Researcher: A glutamine on a strand of the target, hydrogen-bonded to the nanobody's backbone, marks this site. The target is a colicin D domain-containing protein from the Pseudomonas syringae group.

Target sequence: MFSVSLGLCKGSSGGAKGNSIAEELTNITQKQLDKKFKHASDFGVVTTKKNPQTLAQYESAIKTHMASTSTAQQGTYGFVKDSKVFFNSNTNNAVVLDASGNFVTGFKLSPGTQQFDNFIKNGVLR

Starting nanobody: QVQLVESGGALVQPGGSLRLSCAASGFTVRNSIMRWYRQAPGKEREWVAGMIVRKGYTSYEDSVKGRFTISRDDARNTVYLQMNSLKPEDTAVYYCNVYLLTDYWGQGTQVTVSS

Predicted complex (target, then binder):
Amino acid sequence: MFSVSLGLCKGSSGGAKGNSIAEELTNITQKQLDKKFKHASDFGVVTTKKNPQTLAQYESAIKTHMASTSTAQQGTYGFVKDSKVFFNSNTNNAVVLDASGNFVTGFKLSPGTQQFDNFIKNGVLR
Amino acid sequence: QVQLVESGGALVQPGGSLRLSCAASGFTVRNSIMRWYRQAPGKEREWVAGMIVRKGYTSYEDSVKGRFTISRDDARNTVYLQMNSLKPEDTAVYYCNVYLLTDYWGQGTQVTVSS
């Protein structure tokens, strides 16, 4: 068995780029992306029009969330067994993967809601 | 490896104050949701307070609101629990917690509020 260390990728543009293990392991199907497009505006996709271009923008936004250094795995999603929640503390956005790394959903947690308070209390999104 | 180390527990009189510390290693507190729990003798461990550390969103159990304050020092990778107006019913072992892939707990620090 081999451990693979992910090195930080350094771009020639003078900025350091880190690779997130979570981003590299995130599998996004077209079907699930389409199904969950209603949450795309939480991730900065500013249109409700669903077409190949806006779906590509949403997929890119999810991957950007997963690659962010402000995103950390924090808890589980109560509707999917063995799920993983990847929470970004800058945006309050969460992305949920199932046990196999497949994209399940993503949305913004709103301060003042029961969901937000429960997540702080026990780490379970419902 | 993830480690959490609590300190600052002591014997204090009712109405007194204490500040507990939770020093963390093996992960970045600033990117995490940090929690305090307590366990009184013969009772189940209960949640006391939590913080989404980066922007300081906090939530508290009703019985401690206005008396306890969770805070952090990002440079020291540490969170704190300031406990004011302490009551005998606050007597417990206090634990720091983070949930990543699983729950991680410190060893606990004893707080005793007694005359």

How do the two meet?

Modeller: Every structure and mutation effect here is inferred from a computer prediction, not measured. Numbering runs sequentially along each chain, without an antibody scheme.

That glutamine is Gln74, and its partner is Ile33 in the binder's CDR1. Binder Arg35 bonds to the target backbone at Phe119, Ile120 and Lys121, in a helix. In CDR2, Ile52 rests against target Phe87, Phe116 and Ile120, while CDR3 lies along target Gln73, Gly75 and Thr76.

Researcher: Does N31L/G50Y leave the binder's affinity intact?

Modeller: No, predicted affinity drops sharply. In the parent sequence, CDR1 Asn31 bonds to the backbone of target Thr69, and CDR2 Gly50 grazes target Ile120. The variant cannot be placed reliably. A tyrosine may not fit where glycine sits, but this trial doesn't separate the mutations.

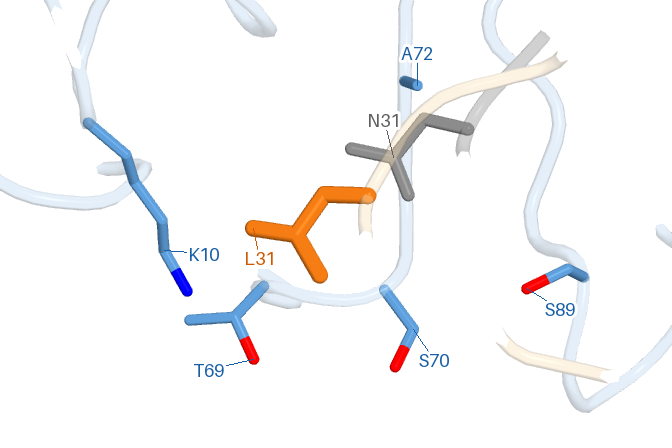
N31L beside target Thr69, Ser70 and Ala72, with the old side chain gray, the new one orange and target residues blue. Here and below, any dashes link polar atoms that lie close in one sampled model; the description keeps to bonds found in a majority of the models.

Researcher: What happens to binding with K55T/Y99I?

Modeller: It is predicted to improve, and this becomes the parent sequence. In CDR2, Lys55 bonds to the backbone of target Asn90, whereas Thr55 only brushes target Ser89. In CDR3, Ile99 keeps the tyrosine's contact with target Gly75 and trades Thr76 for Asn122. A compact hydrophobic side chain may suit that spot between strand and helix. Several contacts disappear elsewhere, though, so the gain is not fully explained.

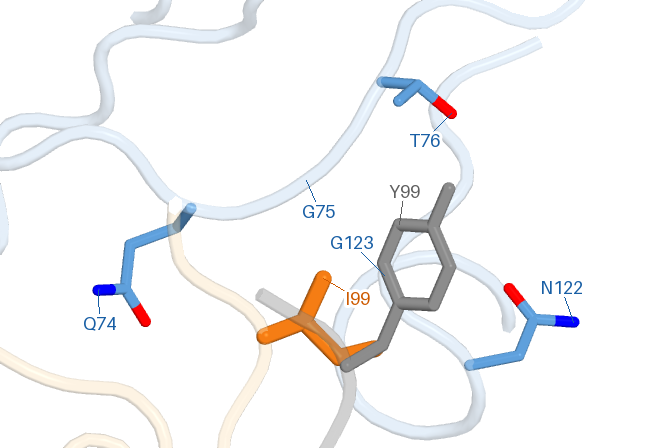
Y99I beside target Gly75, Thr76 and Asn122.

Researcher: Does I33Y/S59F/L100Q help or hurt?

Modeller: It hurts badly in the prediction, leaving no dependable binding geometry. Binder Ile33 normally nestles against target Phe87, Phe119 and Ile120, while Ser59 in CDR2 and Leu100 in CDR3 hardly reach the target. Tyrosine could crowd that hydrophobic patch, although any of the three may contribute.

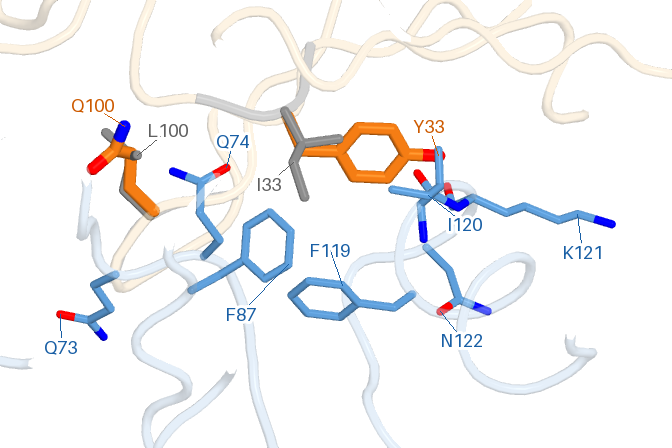
I33Y/L100Q laid onto the parent's pose, near target Gln74, Phe87, Phe119 and Ile120.

Researcher: What does T28L/I33F/G50N do to affinity?

Modeller: It lowers predicted affinity greatly, and the docking becomes uncertain. CDR1 Thr28 has no consistent target contact, so suspicion falls on binder positions 33 and 50, which both add bulk near target Ile120. Phenylalanine preserves the hydrophobicity of isoleucine, but perhaps not the required shape.

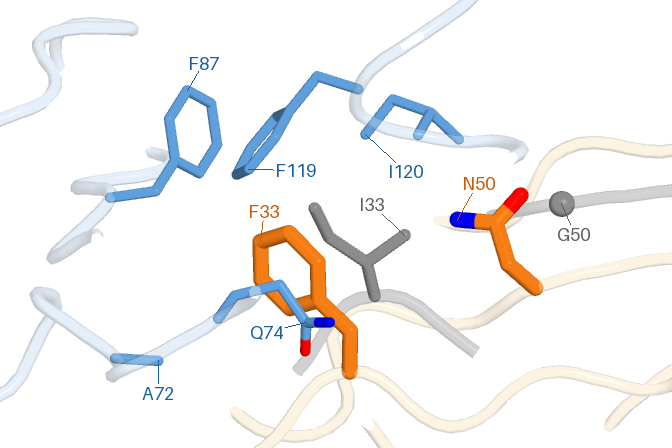
I33F/G50N near target Phe87, Phe119 and Ile120.

Researcher: Gain, loss or no change from N31T/T55K/I99W?

Modeller: A large predicted loss, with no trustworthy complex to inspect. Binder Asn31 and Thr55 make only glancing contacts in the parent sequence, and Lys55 restores a starting residue. Tryptophan may be too large for the place Ile99 occupies against target Gly75 and Asn122, but its effect isn't isolated.

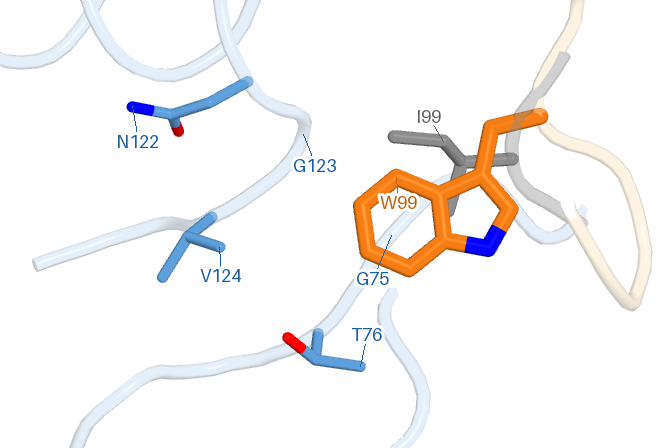
I99W beside target Gly75, Thr76 and Asn122.

Researcher: Does Y57M, in CDR2, leave affinity intact?

Modeller: No, computed affinity falls steeply. Binder Tyr57 lies against target Phe116. Methionine keeps that contact and adds target Pro111, so the contacts alone don't explain the fall. Possibly a flat aromatic ring fits against Phe116 in a way a flexible chain cannot.

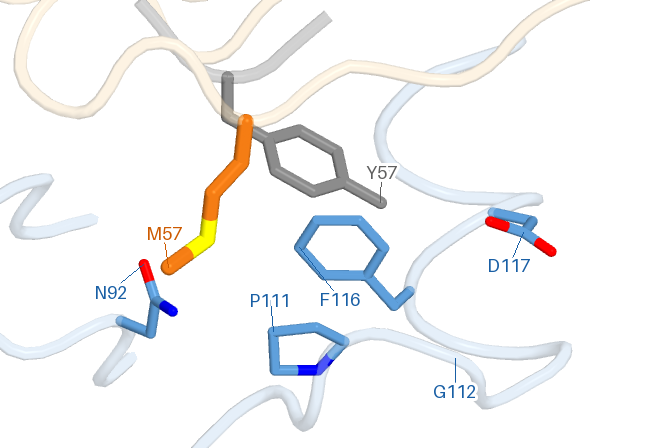
Y57M beside target Pro111 and Phe116.

Researcher: What happens to binding when the binder carries I52M/Y57L?

Modeller: It is expected to deteriorate severely, and no clear pose emerges. Both CDR2 residues normally touch target Phe116, with Ile52 also reaching target Phe87 and Ile120. The replacements are still hydrophobic, which suggests that this surface needs particular shapes too.

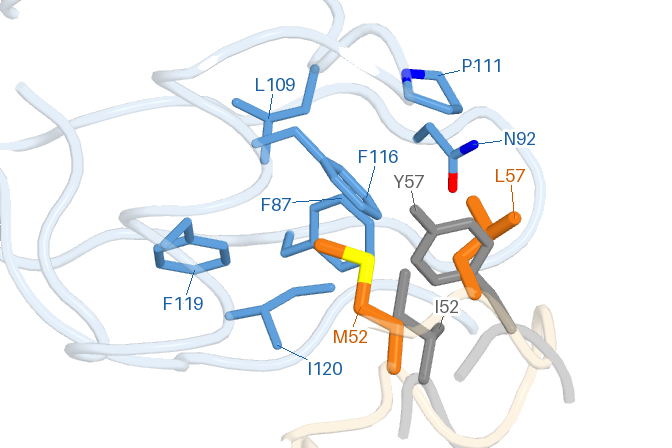
I52M/Y57L near target Phe87, Phe116 and Ile120.

Researcher: Does Y57R/I99A help or hurt?

Modeller: It hurts predicted binding heavily, and the binder's placement is unresolved. Arginine brings a charge where the tyrosine meets target Phe116, while alanine removes most of the side chain lying against target Gly75 and Asn122. Either could be costly.

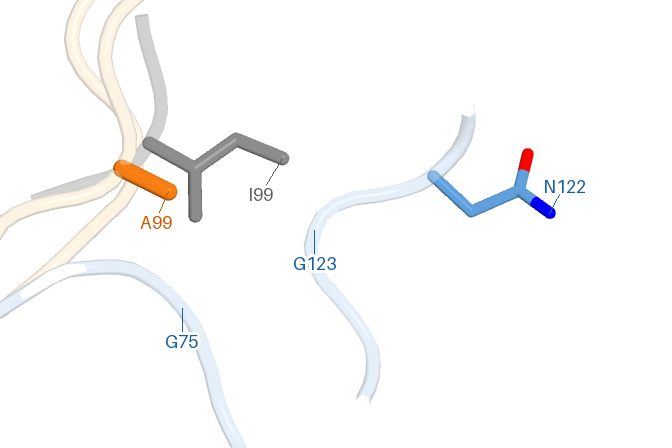
I99A beside target Gly75, Asn122 and Gly123.

Researcher: What does T28Y/S32T/R35Q, all in CDR1, do to affinity?

Modeller: It lowers modelled affinity a great deal, with no reliable arrangement of the chains. Binder Thr28 and Ser32 offer little contact, but Arg35 bonds to the backbone of target Phe119, Ile120 and Lys121. Arginine suits the free carbonyls at the end of a helix, and a shorter, neutral glutamine probably cannot replace it. That remains an inference, since three residues change together.

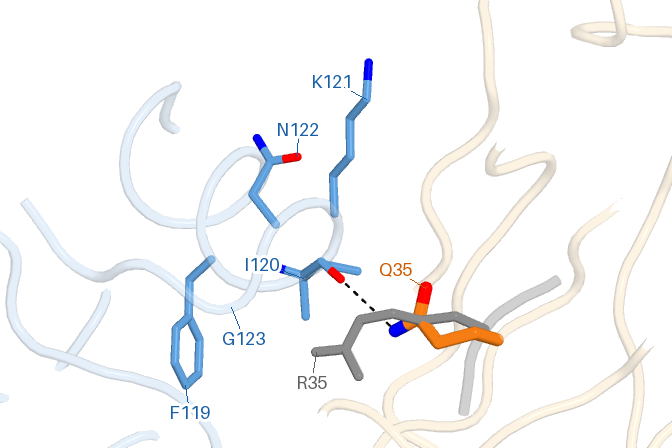
R35Q beside target Phe119, Ile120 and Lys121.

Researcher: Gain, loss or no change from L101S?

Modeller: A large predicted gain, and it joins the parent sequence. CDR3 Leu101 presses against target Gln73 and Lys84, whereas serine only skims target Val4 and Gln73. Meanwhile, binder Leu100 gains a backbone-to-backbone hydrogen bond with target Gly75. Taking a bulky hydrophobic group away from polar neighbours may let the loop settle against the strand.

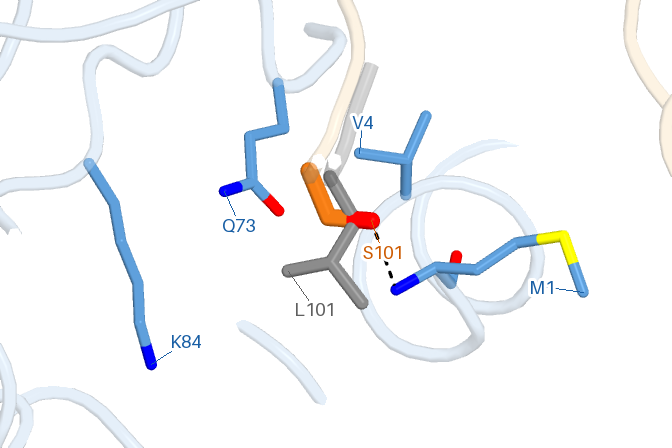
L101S near target Val4, Gln73 and Lys84.

Researcher: Does T55V/L100N leave affinity intact?

Modeller: No, predicted affinity drops. Binder Val55 grazes target Ser89 just as threonine does, though neighbouring Arg54 loses its packing against target Asn90. Binder Asn100 bonds to target Gln74, but the backbone bond to Gly75 is gone. That may be a poor exchange.

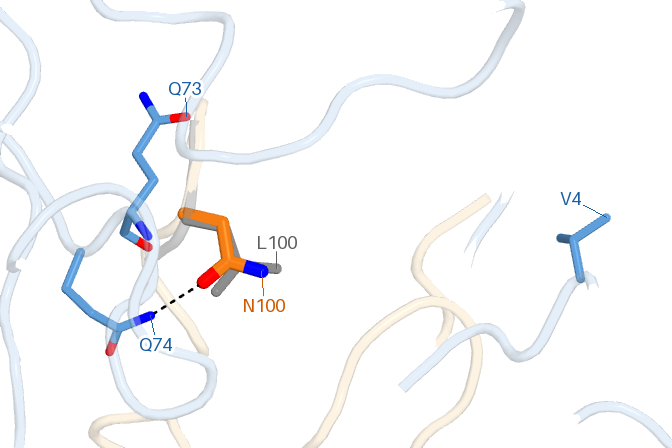
L100N near target Val4, Gln73 and Gln74.

Researcher: What happens to binding with S32N/T58S/I99Q?

Modeller: It is predicted to weaken. Binder Asn32 gains a hydrogen bond to target Gln74, and position 58 in CDR2 still has no steady contact. Binder Gln99 touches target Gly75 but lacks isoleucine's contact with target Asn122, and binder positions 99 and 100 both lose their backbone bonds to Gly75. New hydrogen bonds, including those from binder Tyr57 to target Gly112 and Asp117, apparently don't compensate.

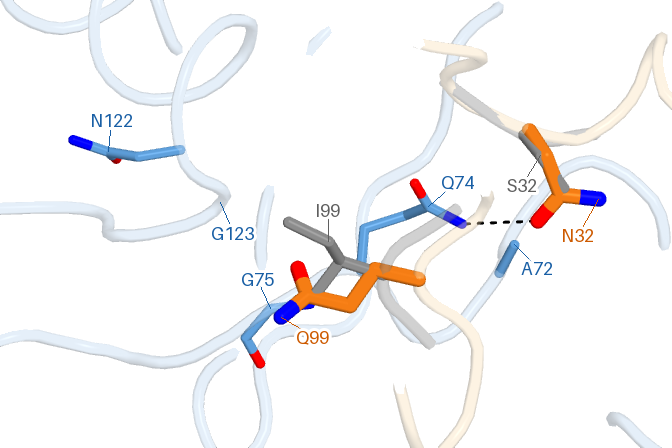
S32N/I99Q near target Gln74, Gly75 and Asn122.

Researcher: Does Y57N help or hurt?

Modeller: It hurts computed binding greatly. Asparagine still touches target Phe116, so a lost contact isn't the explanation. Both a small polar residue and the hydrophobic methionine do poorly here as single mutations, which points to a need for tyrosine's broad ring, or possibly its hydroxyl.

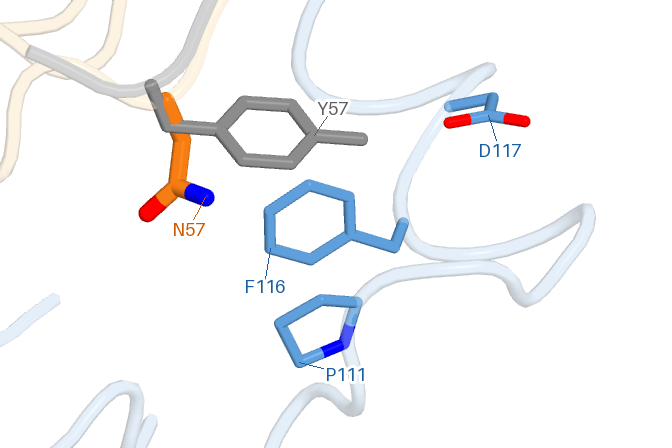
Y57N beside target Pro111, Phe116 and Asp117.

Researcher: What does N31L/S32Y/L100M do to affinity?

Modeller: It raises predicted affinity, and all three enter the parent sequence. Binder Leu31 gives up asparagine's bond to target Thr69, stays against Ser70 and bonds through its own backbone to Gln74. Binder Tyr32 covers target Ala72 and Gln74, where serine made little contact, and binder Met100 retains the backbone bond with target Gly75.

Fuller coverage of the strand may explain the gain, though no single mutation can take the credit. N31L also appeared in the poor first trial, which now casts more suspicion on G50Y, although the parent sequences differ.

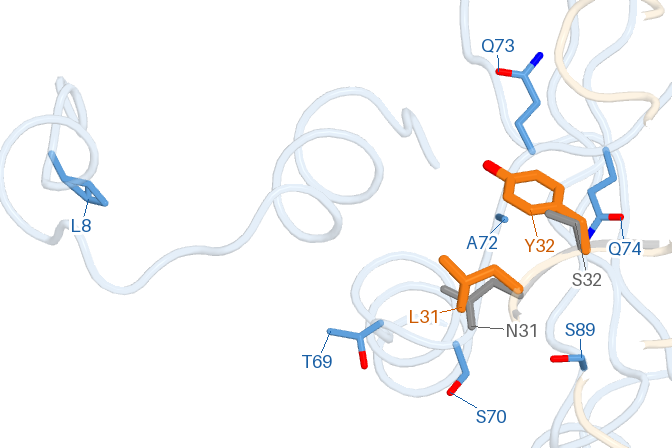
N31L/S32Y beside target Ser70, Ala72 and Gln74.

Researcher: Gain, loss or no change from R54T/Y57K/S101T?

Modeller: A predicted loss. CDR2 Arg54 bonds to target Ser70 and Ser89 and leans on Asn90, but the shorter threonine keeps only the Ser89 bond. Binder Lys57 scarcely meets target Pro111 and Phe116, both of which the tyrosine covers. Binder Thr101 adds packing against target Gln73, so the thinner CDR2 contact seems the likelier cause.

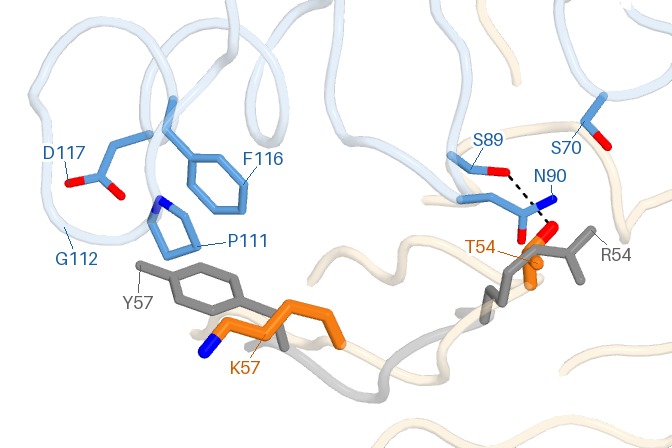
R54T/Y57K near target Ser70, Ser89, Asn90, Pro111 and Phe116.

Researcher: Does I33Y/I99S leave affinity intact?

Modeller: No, modelled affinity drops a long way. Binder Tyr33 keeps the backbone bond to target Gln74 but loses contact with Phe87. Binder Ser99 gains a backbone bond to target Gln74 while giving up the packing against Asn122, and binder Arg35 loses its bond to target Phe119. The two isoleucines probably provide a fit that extra hydrogen bonds cannot replace, though their effects aren't separated.

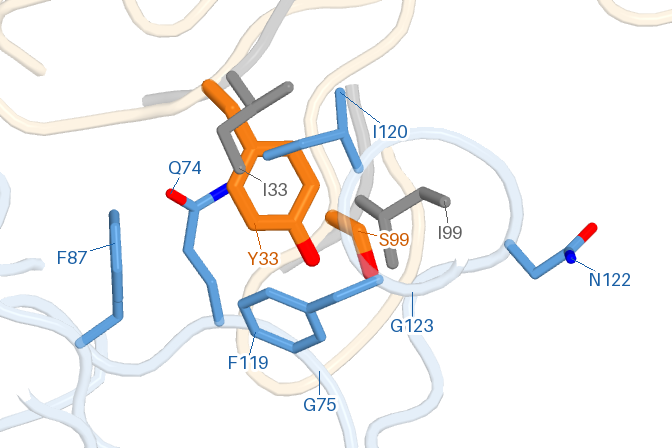
I33Y/I99S near target Gln74, Phe87, Phe119 and Asn122.

Researcher: Which design comes out best overall?

Modeller: The one carrying N31L/S32Y/K55T/Y99I/L100M/L101S, which is predicted to bind far better than the starting nanobody and has a confidently modelled interface.

Its sequence: QVQLVESGGALVQPGGSLRLSCAASGFTVRLYIMRWYRQAPGKEREWVAGMIVRTGYTSYEDSVKGRFTISRDDARNTVYLQMNSLKPEDTAVYYCNVIMSTDYWGQGTQVTVSS

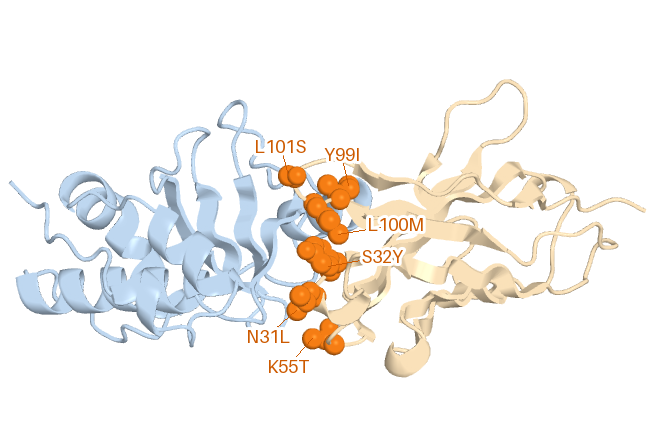
The whole final complex, with the target pale blue, the binder pale orange and side chains that differ from the start as orange spheres.

Researcher: What does this target want from a binder?

Modeller: The predictions favor branched hydrophobic side chains at binder positions 33 and 52, against the target patch around Phe87 and Ile120, and isoleucine at 99, beside target Asn122. They also favor keeping binder Arg35 at the end of the target helix and binder Arg54 by the target's Ser70 and Ser89 loops. Along the target's Gln74 and Gly75 strand, they favor backbone hydrogen bonds from binder positions 31, 33 and 100, with leucine and tyrosine at 31 and 32 adding cover. These preferences all come from combined mutations.

The clearest evidence, from single mutations, supports tyrosine at binder position 57, against target Phe116, and a small polar serine in place of leucine at 101. The predictions argue against aromatic rings at binder position 33, added bulk at 50, tryptophan or small or polar residues at 99, and new polar contacts that come at the expense of backbone pairing with the target strand.